Helix 3 of a minibinder against a GNAT family protein: variants at the interface

The target is a GNAT family protein from the Terrabacteria group; members of this family typically transfer acetyl groups from acetyl-CoA. The surface covered by the binder joins a helical stretch rich in acidic side chains to a short strand and the loop that follows it. The binder is a minibinder of 82 residues. Every structure and every outcome below is computed, by scoring modelled interfaces; none is measured, and whether any design binds is unknown.

Target sequence: MEQFKNMKIETLSQHNAEAIANDWHYEGVYSFYDMTEDPEDFEEIISPDLRGDRYFQVVNDDELTGYFCIEPLSARKAEIGLGLKPNLTGQGLGLSFLKLIEHFVLQHQKYQTLVLSVVAFNERAIKVYIKAGYVKVGTEMVASNNSEYEFILMEKNVSRQVDEMNH

Starting design of the binder: VSNVPPGSITPENAERLARAVREDNLEDMYEALEGIKHQRAKKMLRYGAVRIEESSDPAERARLRQELLRMIDVAARPAEAR

The predicted pose of the binder on its target:
């Protein structure tokens, strides 16, 4: 996709971490993902010591377009958190963005299995993950926003995609 | 400074994880980590286990186990002790 043709992936800067945490607001039910609605995630992303080197920014032509984080679960398995800039959501960019992250992991990390956790009502993201080859492996109930939400755990073995050409 | 928060794990969690580390039993390490509810402590301690799993050098692996044992001890200390 042209949106990611001139992109760079680099460690998330403090400036962009603060912009994401304070200024990124999603519409409708997707406001569930606003960092201002999740104090633990907010604190993690804005605190250099807590976010460490696990967060990355995706910049296309000097414009911040998204971020992701890599949370090690074992030497060969990691959980990925990701977010597109709000005004880029709903435009069919989700698959390309996810493939970009997978490529980064294959080039720069040792992980063979990637895990995604997605709230069950986010049908848009679930469709993208299924199309990308992720499969459901479990669920958990998580307290958030004064309620309980079902999260779907999805996995993909990215090392078995060694013959998958980029794009 | 990468200090795990004191009082962030129970004595039971601490003993279970520490035993797994002393025995160099990766499976038991990850199982013990599942019982930790404090998310920041869990992430820091899990990363210690991941570093052990990644190491193939016996001397480095032994040093990493001692580091994780120290982190577990700090995590189990009462938060009131300052």
């Amino acid at each position: 996709m042209e949106q990611f043709k001139n992109m760079k992936i680099e460690t998330l800067s403090q400036h962009n971490a603060e912009a994401i945490a304070n200024d990124w607001h999603y519409e409708g039910v997707y406001s569930f993902y606003d960092m201002t609605e999740d104090p633990e995630d907010f604190e993690e992303i804005i605190s250099p010591d807590l976010r460490g080197d696990r967060y990355f920014q995706v910049v296309n032509d000097d414009e911040l377009t998204g971020y992701f984080c890599i949370e090690p679960l074992s030497a060969r398995k990691a959980e990925i958190g990701l977010g597109l800039k709000p005004n880029l959501t709903g435009q069919g960019l989700g698959l390309s963005f996810l493939k970009l992250i997978e490529h980064f992991v294959l080039q720069h990390q040792k992980y063979q299995t990637l895990v995604l956790s997605v709230v069950a009502f986010n049908e848009r993201a679930i469709k993208v993950y299924i199309k990308a080859g992720y499969v459901k492996v479990g669920t958990e109930m998580v307290a958030s926003n004064n309620s309980e939400y079902e999260f779907i755990l999805m996995e993909k073995n990215v090392s078995r995609q060694v013959d998958e050409m980029n794009h | 400074v990468s200090n795990v928060p004191p009082g962030s794990i129970t004595p039971e969690n601490a003993e279970r994880l520490a035993r797994a580390v002393r025995e160099d039993n990766l499976e038991d390490m990850y199982e013990a980590l599942e019982g930790i509810k404090h998310q920041r402590a869990k992430k820091m301690l899990r990363y210690g286990a991941v570093r052990i799993e990644e190491s193939s050098d016996p001397a480095e692996r032994a040093r990493l186990r001692q580091e994780l044992l120290r982190m577990i001890d700090v995590a189990a200390r009462p938060a009131e002790a300052r």

On the target, the helical part of the site offers Glu40, Asp41, Glu43, Glu44, Asp49 and Leu50; the strand offers Glu71, Pro72, Leu73 and Ser74; Arg54 and Ala75 lie in loops. The binder meets this surface mainly with its helix 3. In the starting model, binder Arg40 pairs with Glu43, Lys43 with Glu44, and Arg46 with Glu71, while Tyr47 and Val50 rest against Pro72 and Glu53 reaches the backbone of Ala75. From helix 2, Tyr30 touches Ser74. Each variant is compared with the reference, the best design so far, which at the outset is the starting design.

1. The first variant places isoleucine in place of Arg40 and arginine in place of Glu53, both on helix 3. Arg40 forms a salt bridge with target Glu43 and lies against Leu50; Glu53 hydrogen-bonds to the backbone of Ala75. The variant ranks far worse, and the reference stands. Its modelled interface is too uncertain for new contacts to be read. A likely factor is that isoleucine carries no charge to pair with Glu43, but the two mutations are not separated.

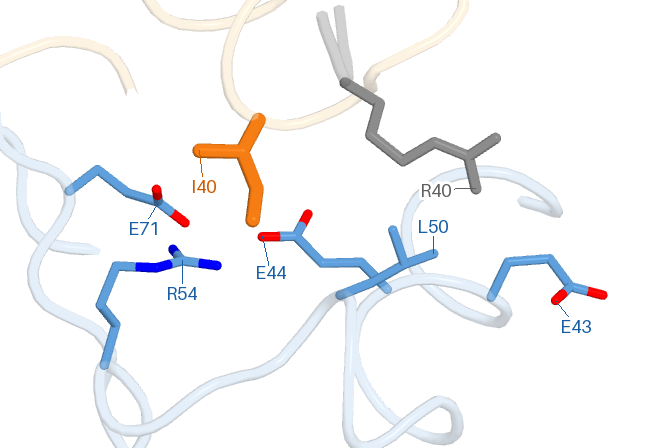
Isoleucine in place of binder Arg40, near target Glu43, Glu44 and Leu50, with the old side chain in gray, the new one in orange and target residues in blue. The close-ups each come from a single predicted structure, whose polar contacts are dashed; the discussion ignores those that don't recur across predictions.

2. The next variant carries a single mutation, arginine in place of Gln39, at the start of the helix 3 contact surface. Gln39 makes only a marginal contact with target Glu40. By the score the variant is superior, and Arg39 enters the reference. The new side chain forms salt bridges with Glu40 and Asp41, probably because a positive charge suits this acidic corner better than a neutral amide.

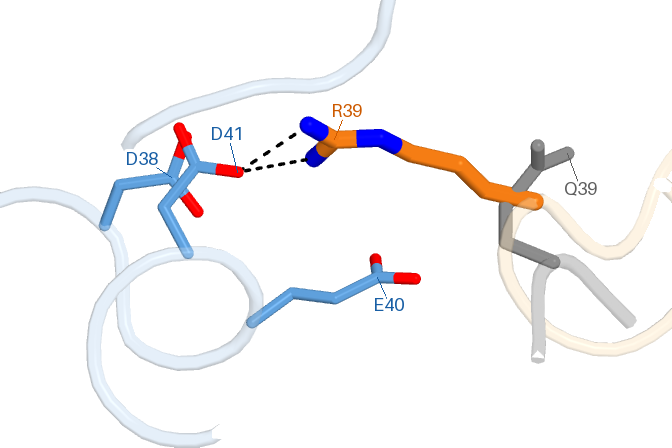
Arginine in place of binder Gln39, with target Asp38, Glu40 and Asp41.

3. Further along helix 3, glutamine takes the place of Glu54, which lies against target Ala75 and forms a salt bridge with Lys110. The variant ranks level with the reference, which is kept unchanged. Gln54 still touches Ala75, now with a hydrogen bond to its backbone, and gains another to Tyr111. These polar contacts may roughly offset the lost charge pair.

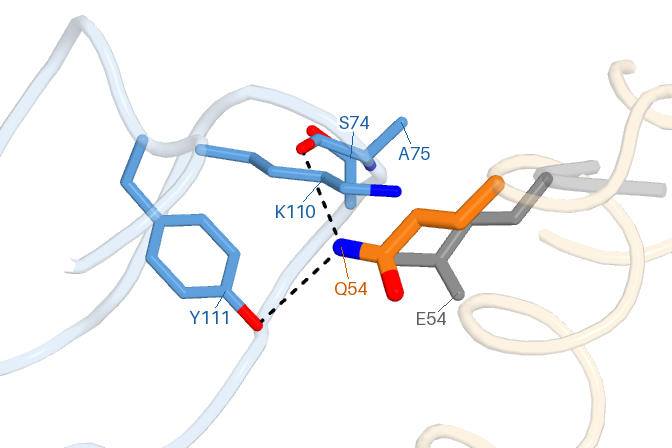
Glutamine in place of binder Glu54, with target Ser74, Ala75, Lys110 and Tyr111.

4. Two helix 3 mutations come together here: arginine in place of Lys42 and arginine in place of Tyr47. Lys42 has no steady contact with the target, and Tyr47 rests against Pro72. The pair is expected to help by a large margin, and both mutations are carried forward. Arg42 remains without a steady contact. Arg47 keeps Pro72, adds a salt bridge with Glu71 and touches Arg54, whose like charge is a possible cost. The new charge pair with Glu71 is a plausible source of the gain, though the shares of the two mutations remain unknown.

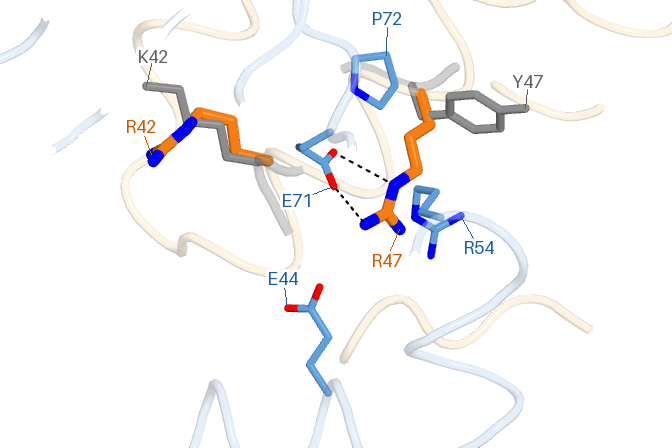
Arginine in place of binder Tyr47 and of Lys42, with target Glu44, Arg54, Glu71 and Pro72.

5. Asparagine now replaces Lys43, and alanine replaces Arg51. Lys43 pairs with target Glu44 and lies along Glu71; Arg51 has no steady contact. No clear difference from the reference is predicted, so neither mutation is kept. Asn43 retains the contact with Glu71 but, being neutral, cannot keep the salt bridge with Glu44. Ala51 touches nothing steadily. Why the lost charge pair costs so little is not evident from the contacts.

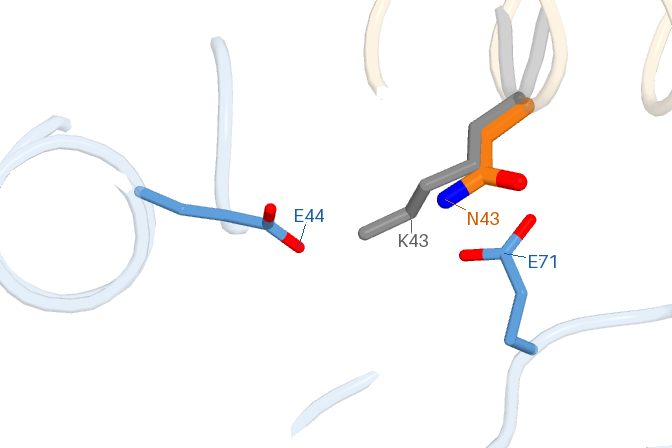
Asparagine in place of binder Lys43, with target Glu44 and Glu71.

6. This variant combines glutamine in place of Asn13, on helix 1, with glutamic acid in place of Met44, on helix 3. Neither original residue has a steady target contact. The result is a near tie, and the reference remains as it is. Gln13 still makes no steady contact, and Glu44 of the binder only grazes target Leu50. Around them, binder Arg39 gains a salt bridge with Asp38, Arg40 loses its hydrogen bond to the backbone of Glu40, Arg46 exchanges the backbone of Pro72 for that of Leu73, and Arg47 leaves Pro72. These shifts may largely cancel out.

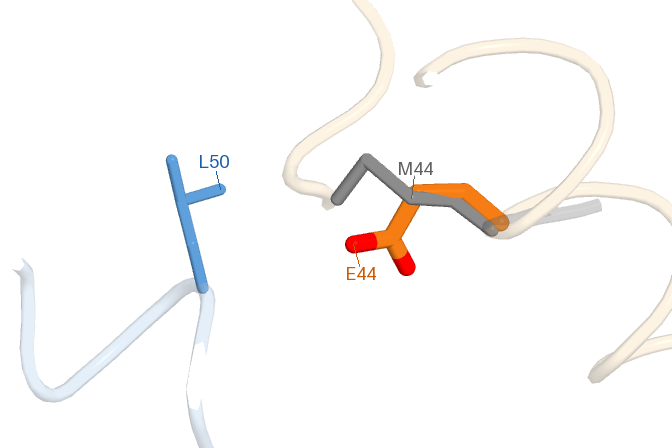
Glutamic acid in place of binder Met44, with target Leu50.

7. Asparagine in place of Lys43 returns, this time with alanine in place of Glu54. Lys43 pairs with target Glu44 and touches Glu71; Glu54 pairs with Lys110 and also contacts Ala75. The variant ranks better, and both mutations join the reference. Asn43 keeps Glu71, while Ala54 retains only a slight contact with Ala75. Both salt bridges disappear, so the contacts do not explain the gain, and neither mutation can be credited alone.

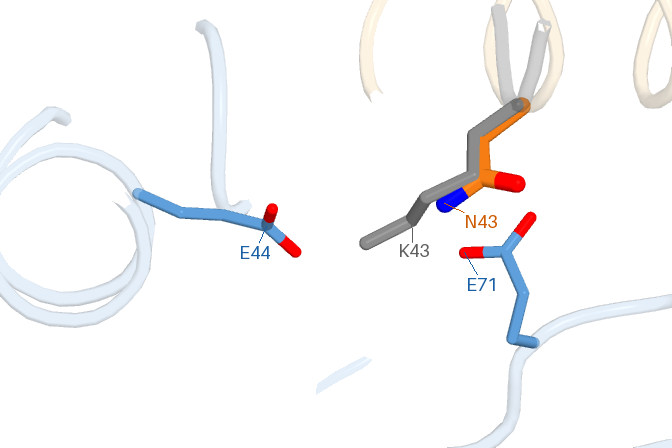
Asparagine in place of binder Lys43, with target Glu44 and Glu71.

8. Methionine in place of Arg39 and histidine in place of Arg40 alter two neighbors facing the acidic helix. Arg39 forms salt bridges with target Glu40 and Asp41; Arg40 pairs with Glu43, hydrogen-bonds to the backbone of Glu40 and lies against Leu50. The combination is far inferior by the score, and the reference is retained. Met39 touches only Glu40, and His40 only Glu44. All the salt bridges at these two positions are gone, which probably accounts for much of the loss.

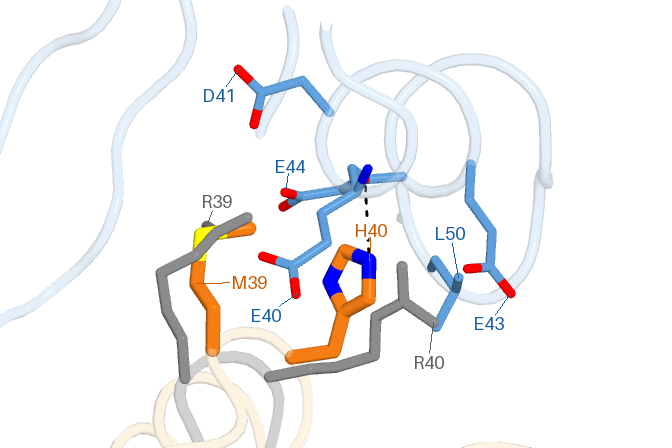
Histidine in place of binder Arg40 and methionine in place of Arg39, with target Glu40, Asp41, Glu43, Glu44 and Leu50.

9. Here histidine stands in place of Arg46 and glutamine in place of Glu53. Arg46 hydrogen-bonds to the backbone of target Pro72 and touches Leu73; Glu53 does the same for Ala75, with both a backbone hydrogen bond and side-chain contact. A large loss is predicted, and neither mutation is kept. The model of the interface is not dependable enough to show what replaces these contacts, so the cause stays open.

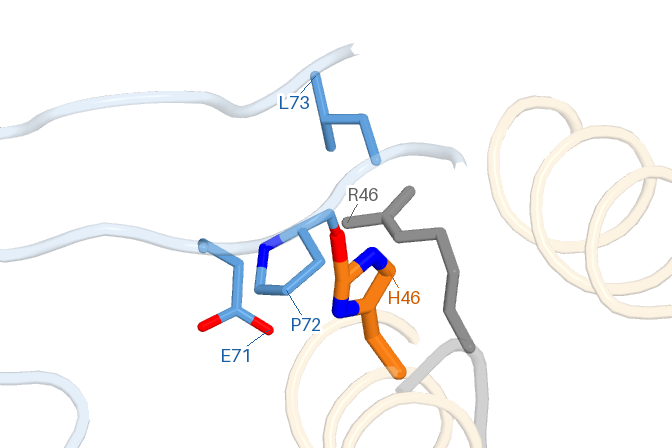
Histidine in place of binder Arg46, with target Glu71, Pro72 and Leu73.

10. Histidine again replaces Arg40, now beside threonine in place of Asn43. Arg40 holds target Glu43, the backbone of Glu40 and Leu50, while Asn43 lies against Glu71. Far worse is the ranking, and the reference does not change. His40 finds no steady contact, whereas Thr43 keeps Glu71; elsewhere, Arg46 loses its hydrogen bond to the backbone of Pro72, and Arg47 loses its contact with the same residue. Histidine, shorter than arginine and mostly neutral near physiological pH, is probably a poor substitute at position 40, though threonine may contribute.

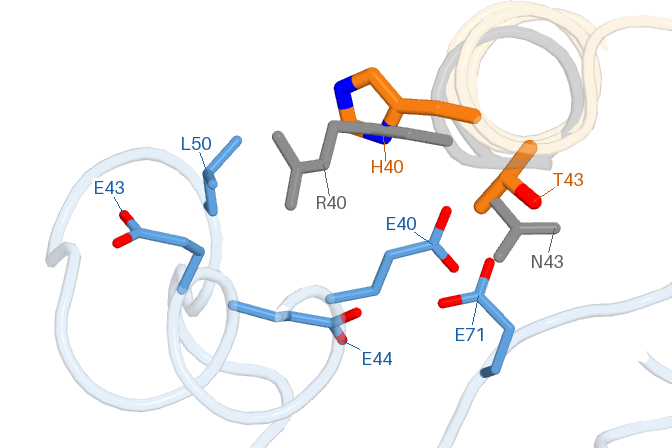
Histidine in place of binder Arg40 and threonine in place of Asn43, with target Glu40, Glu43, Glu44, Leu50 and Glu71.

11. Leucine in place of Arg46 and tryptophan in place of Arg47 make the middle of helix 3 more hydrophobic. Arg46 engages the backbone of target Pro72 and the side of Leu73; Arg47 pairs with Glu71 and touches Pro72 and Arg54. The variant is expected to hurt severely, and the reference is kept. The binder shifts in the model. Leu46 covers Pro72, Leu73 and Ser74, and Trp47 reaches Asp53, Arg54, Ile70, Pro72 and Gln109, with a hydrogen bond to Asp53. This broader contact evidently does not compensate, perhaps because the charge pair with Glu71 is lost.

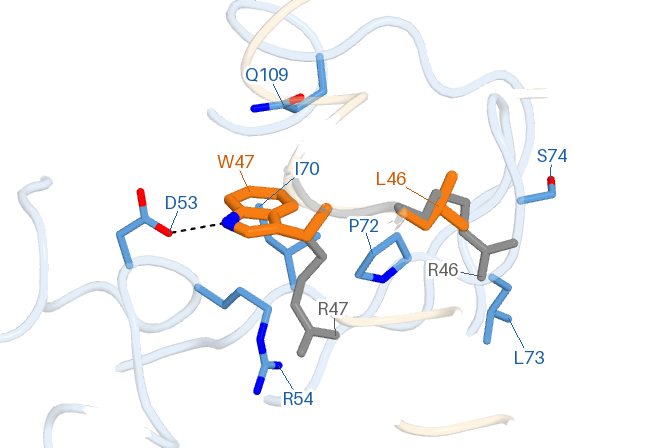
Tryptophan in place of binder Arg47 and leucine in place of Arg46, with the old binder laid onto the new pose and target Asp53, Arg54, Ile70, Pro72, Leu73, Ser74 and Gln109 shown.

12. In the N-terminal loop, proline replaces Ser2, which only brushes target Asp49 and Leu50; on helix 3, serine replaces Arg47, with its salt bridge to Glu71 and its contacts with Pro72 and Arg54. By the score this variant is far inferior, and neither mutation is adopted. Pro2 settles against Asp49, but Ser47 has no steady contact, and Tyr30 loses Ser74. Serine is short and neutral, so the loss of the Glu71 pair is a likely contributor.

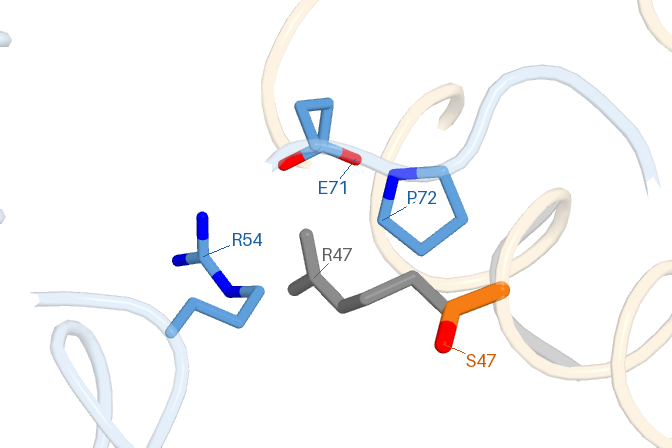
Serine in place of binder Arg47, with target Arg54, Glu71 and Pro72.

13. Arginine in place of Ser2 is paired with glutamine in place of Arg46. Ser2 barely contacts target Asp49 and Leu50, and Arg46 hydrogen-bonds to the backbone of Pro72 beside Leu73. The variant ranks worse, so the reference is unaltered. Yet Arg2 gains a salt bridge with Asp49, and Gln46 preserves both contacts of the arginine it replaces. The contacts therefore offer no explanation for the loss.

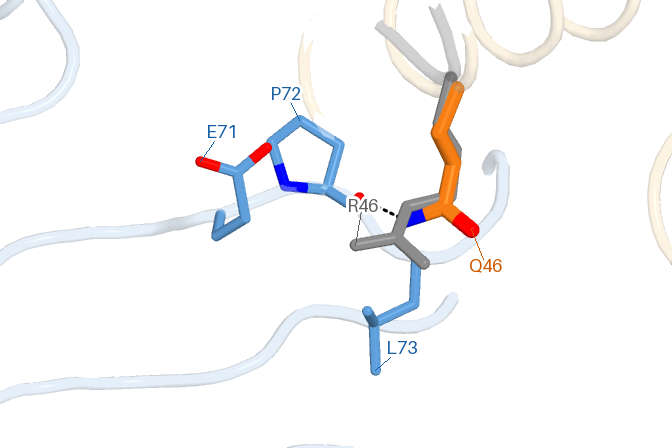
Glutamine in place of binder Arg46, with target Glu71, Pro72 and Leu73.

14. Aspartic acid in place of Arg40 reverses a charge, while arginine in place of Asn43 introduces one. Arg40 pairs with target Glu43, binds the backbone of Glu40 and touches Leu50; Asn43 lies against Glu71. The combination is inferior by the score, and the reference holds. Asp40 makes no steady contact, whereas Arg43 keeps Glu71 and adds a salt bridge with Glu44. That new pair does not rescue the variant, probably because a negative charge at position 40 is repelled by the acidic helix.

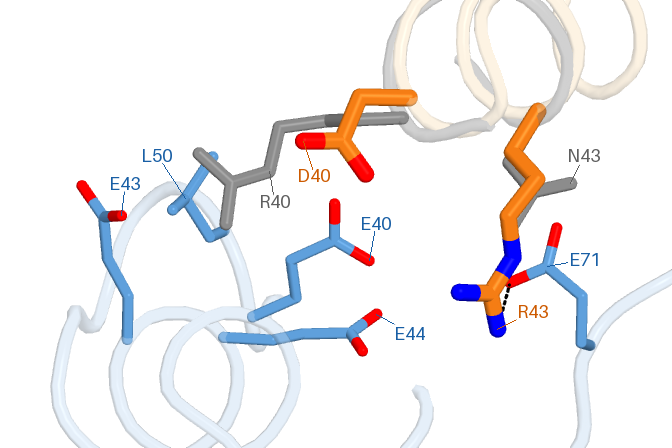
Aspartic acid in place of binder Arg40 and arginine in place of Asn43, with target Glu40, Glu43, Glu44, Leu50 and Glu71.

15. Glutamic acid in place of Asn43 is tested with glutamine in place of Glu53. Asn43 touches target Glu71, and Glu53 hydrogen-bonds to the backbone of Ala75. The pair is expected to hurt strongly, and neither mutation is carried forward. Gln53 retains the contacts of Glu53. Glu43 of the binder still touches target Glu71 but brings its negative charge close to that residue and to target Glu44, so repulsion is a likely reason.

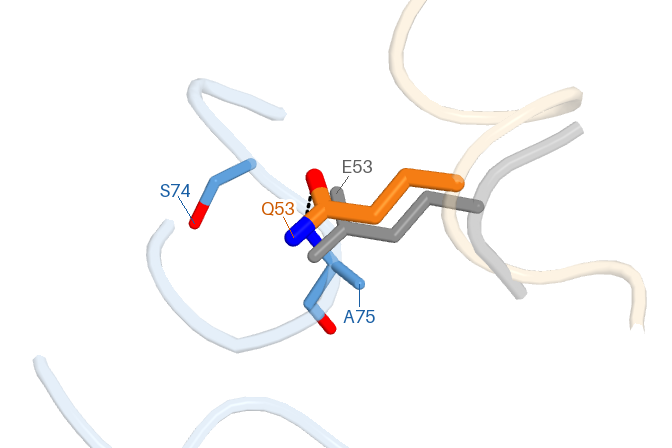
Glutamine in place of binder Glu53, with target Ser74 and Ala75.

16. The last variant has tyrosine in place of Asn43 and methionine in place of Val50. Asn43 lies against target Glu71, and Val50 against Pro72 and Ser74. It ranks far worse, leaving the reference intact. The modelled interface is again too uncertain to assign contacts. Both new side chains are larger than the old ones and may fit poorly, but this cannot be checked from the model.

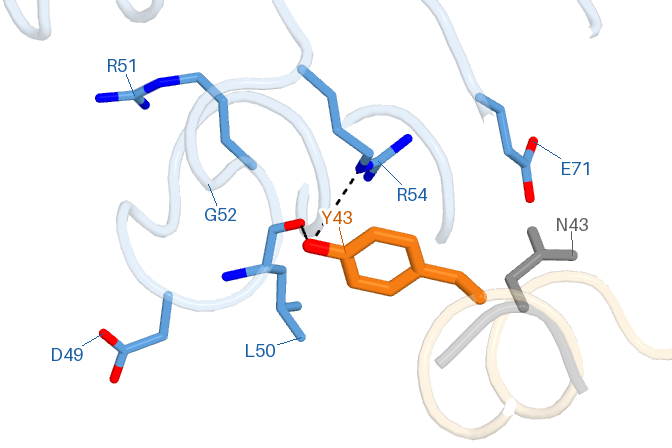
Tyrosine in place of binder Asn43, with target Asp49, Leu50, Arg51, Gly52, Arg54 and Glu71.

The best design overall is thus the reference reached with the seventh variant. It differs from the starting design by Arg39, Arg42, Asn43, Arg47 and Ala54, and it is predicted to be far superior to it.

Final design of the binder: VSNVPPGSITPENAERLARAVREDNLEDMYEALEGIKHRRARNMLRRGAVRIEASSDPAERARLRQELLRMIDVAARPAEAR

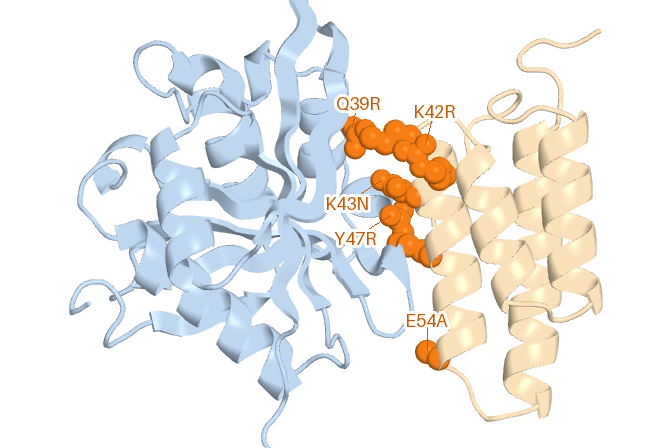
The whole final complex, with the target in pale blue, the binder in pale orange and the side chains that differ from the starting design as orange spheres.

What the predictions favor at this site is, above all, positive charge on the binder facing the acidic helix and Glu71. Position 39 gives the clearest case: arginine alone improves on glutamine by pairing with Glu40 and Asp41. At position 40, arginine is the preferred residue, since every variant with isoleucine, histidine or aspartic acid there ranks worse, although each carries a second mutation. Position 47 favors a long, positively charged side chain that reaches Glu71 while resting on Pro72; tyrosine, tryptophan and serine all belong to lower-ranking designs, again never in isolation.

Arginine also appears best kept at position 46, beside Pro72 and Leu73, but the glutamine variant shows that matching contacts do not guarantee a matching rank. Position 43 calls for more caution. Asparagine, a small polar residue beside Glu71, is part of the best design, and glutamic acid is best avoided there because of the nearby acids; threonine, arginine and tyrosine also occur only in losing pairs. At the far end of helix 3, compact Val50 against Pro72 and Ser74, and Glu53 at the backbone of Ala75, are sensible to retain, while position 54 tolerates glutamine and accepts alanine. The predictions thus advise against placing negative charge near the acidic helix, and against giving up the arginines for hydrophobic surface, even where the model shows more contact.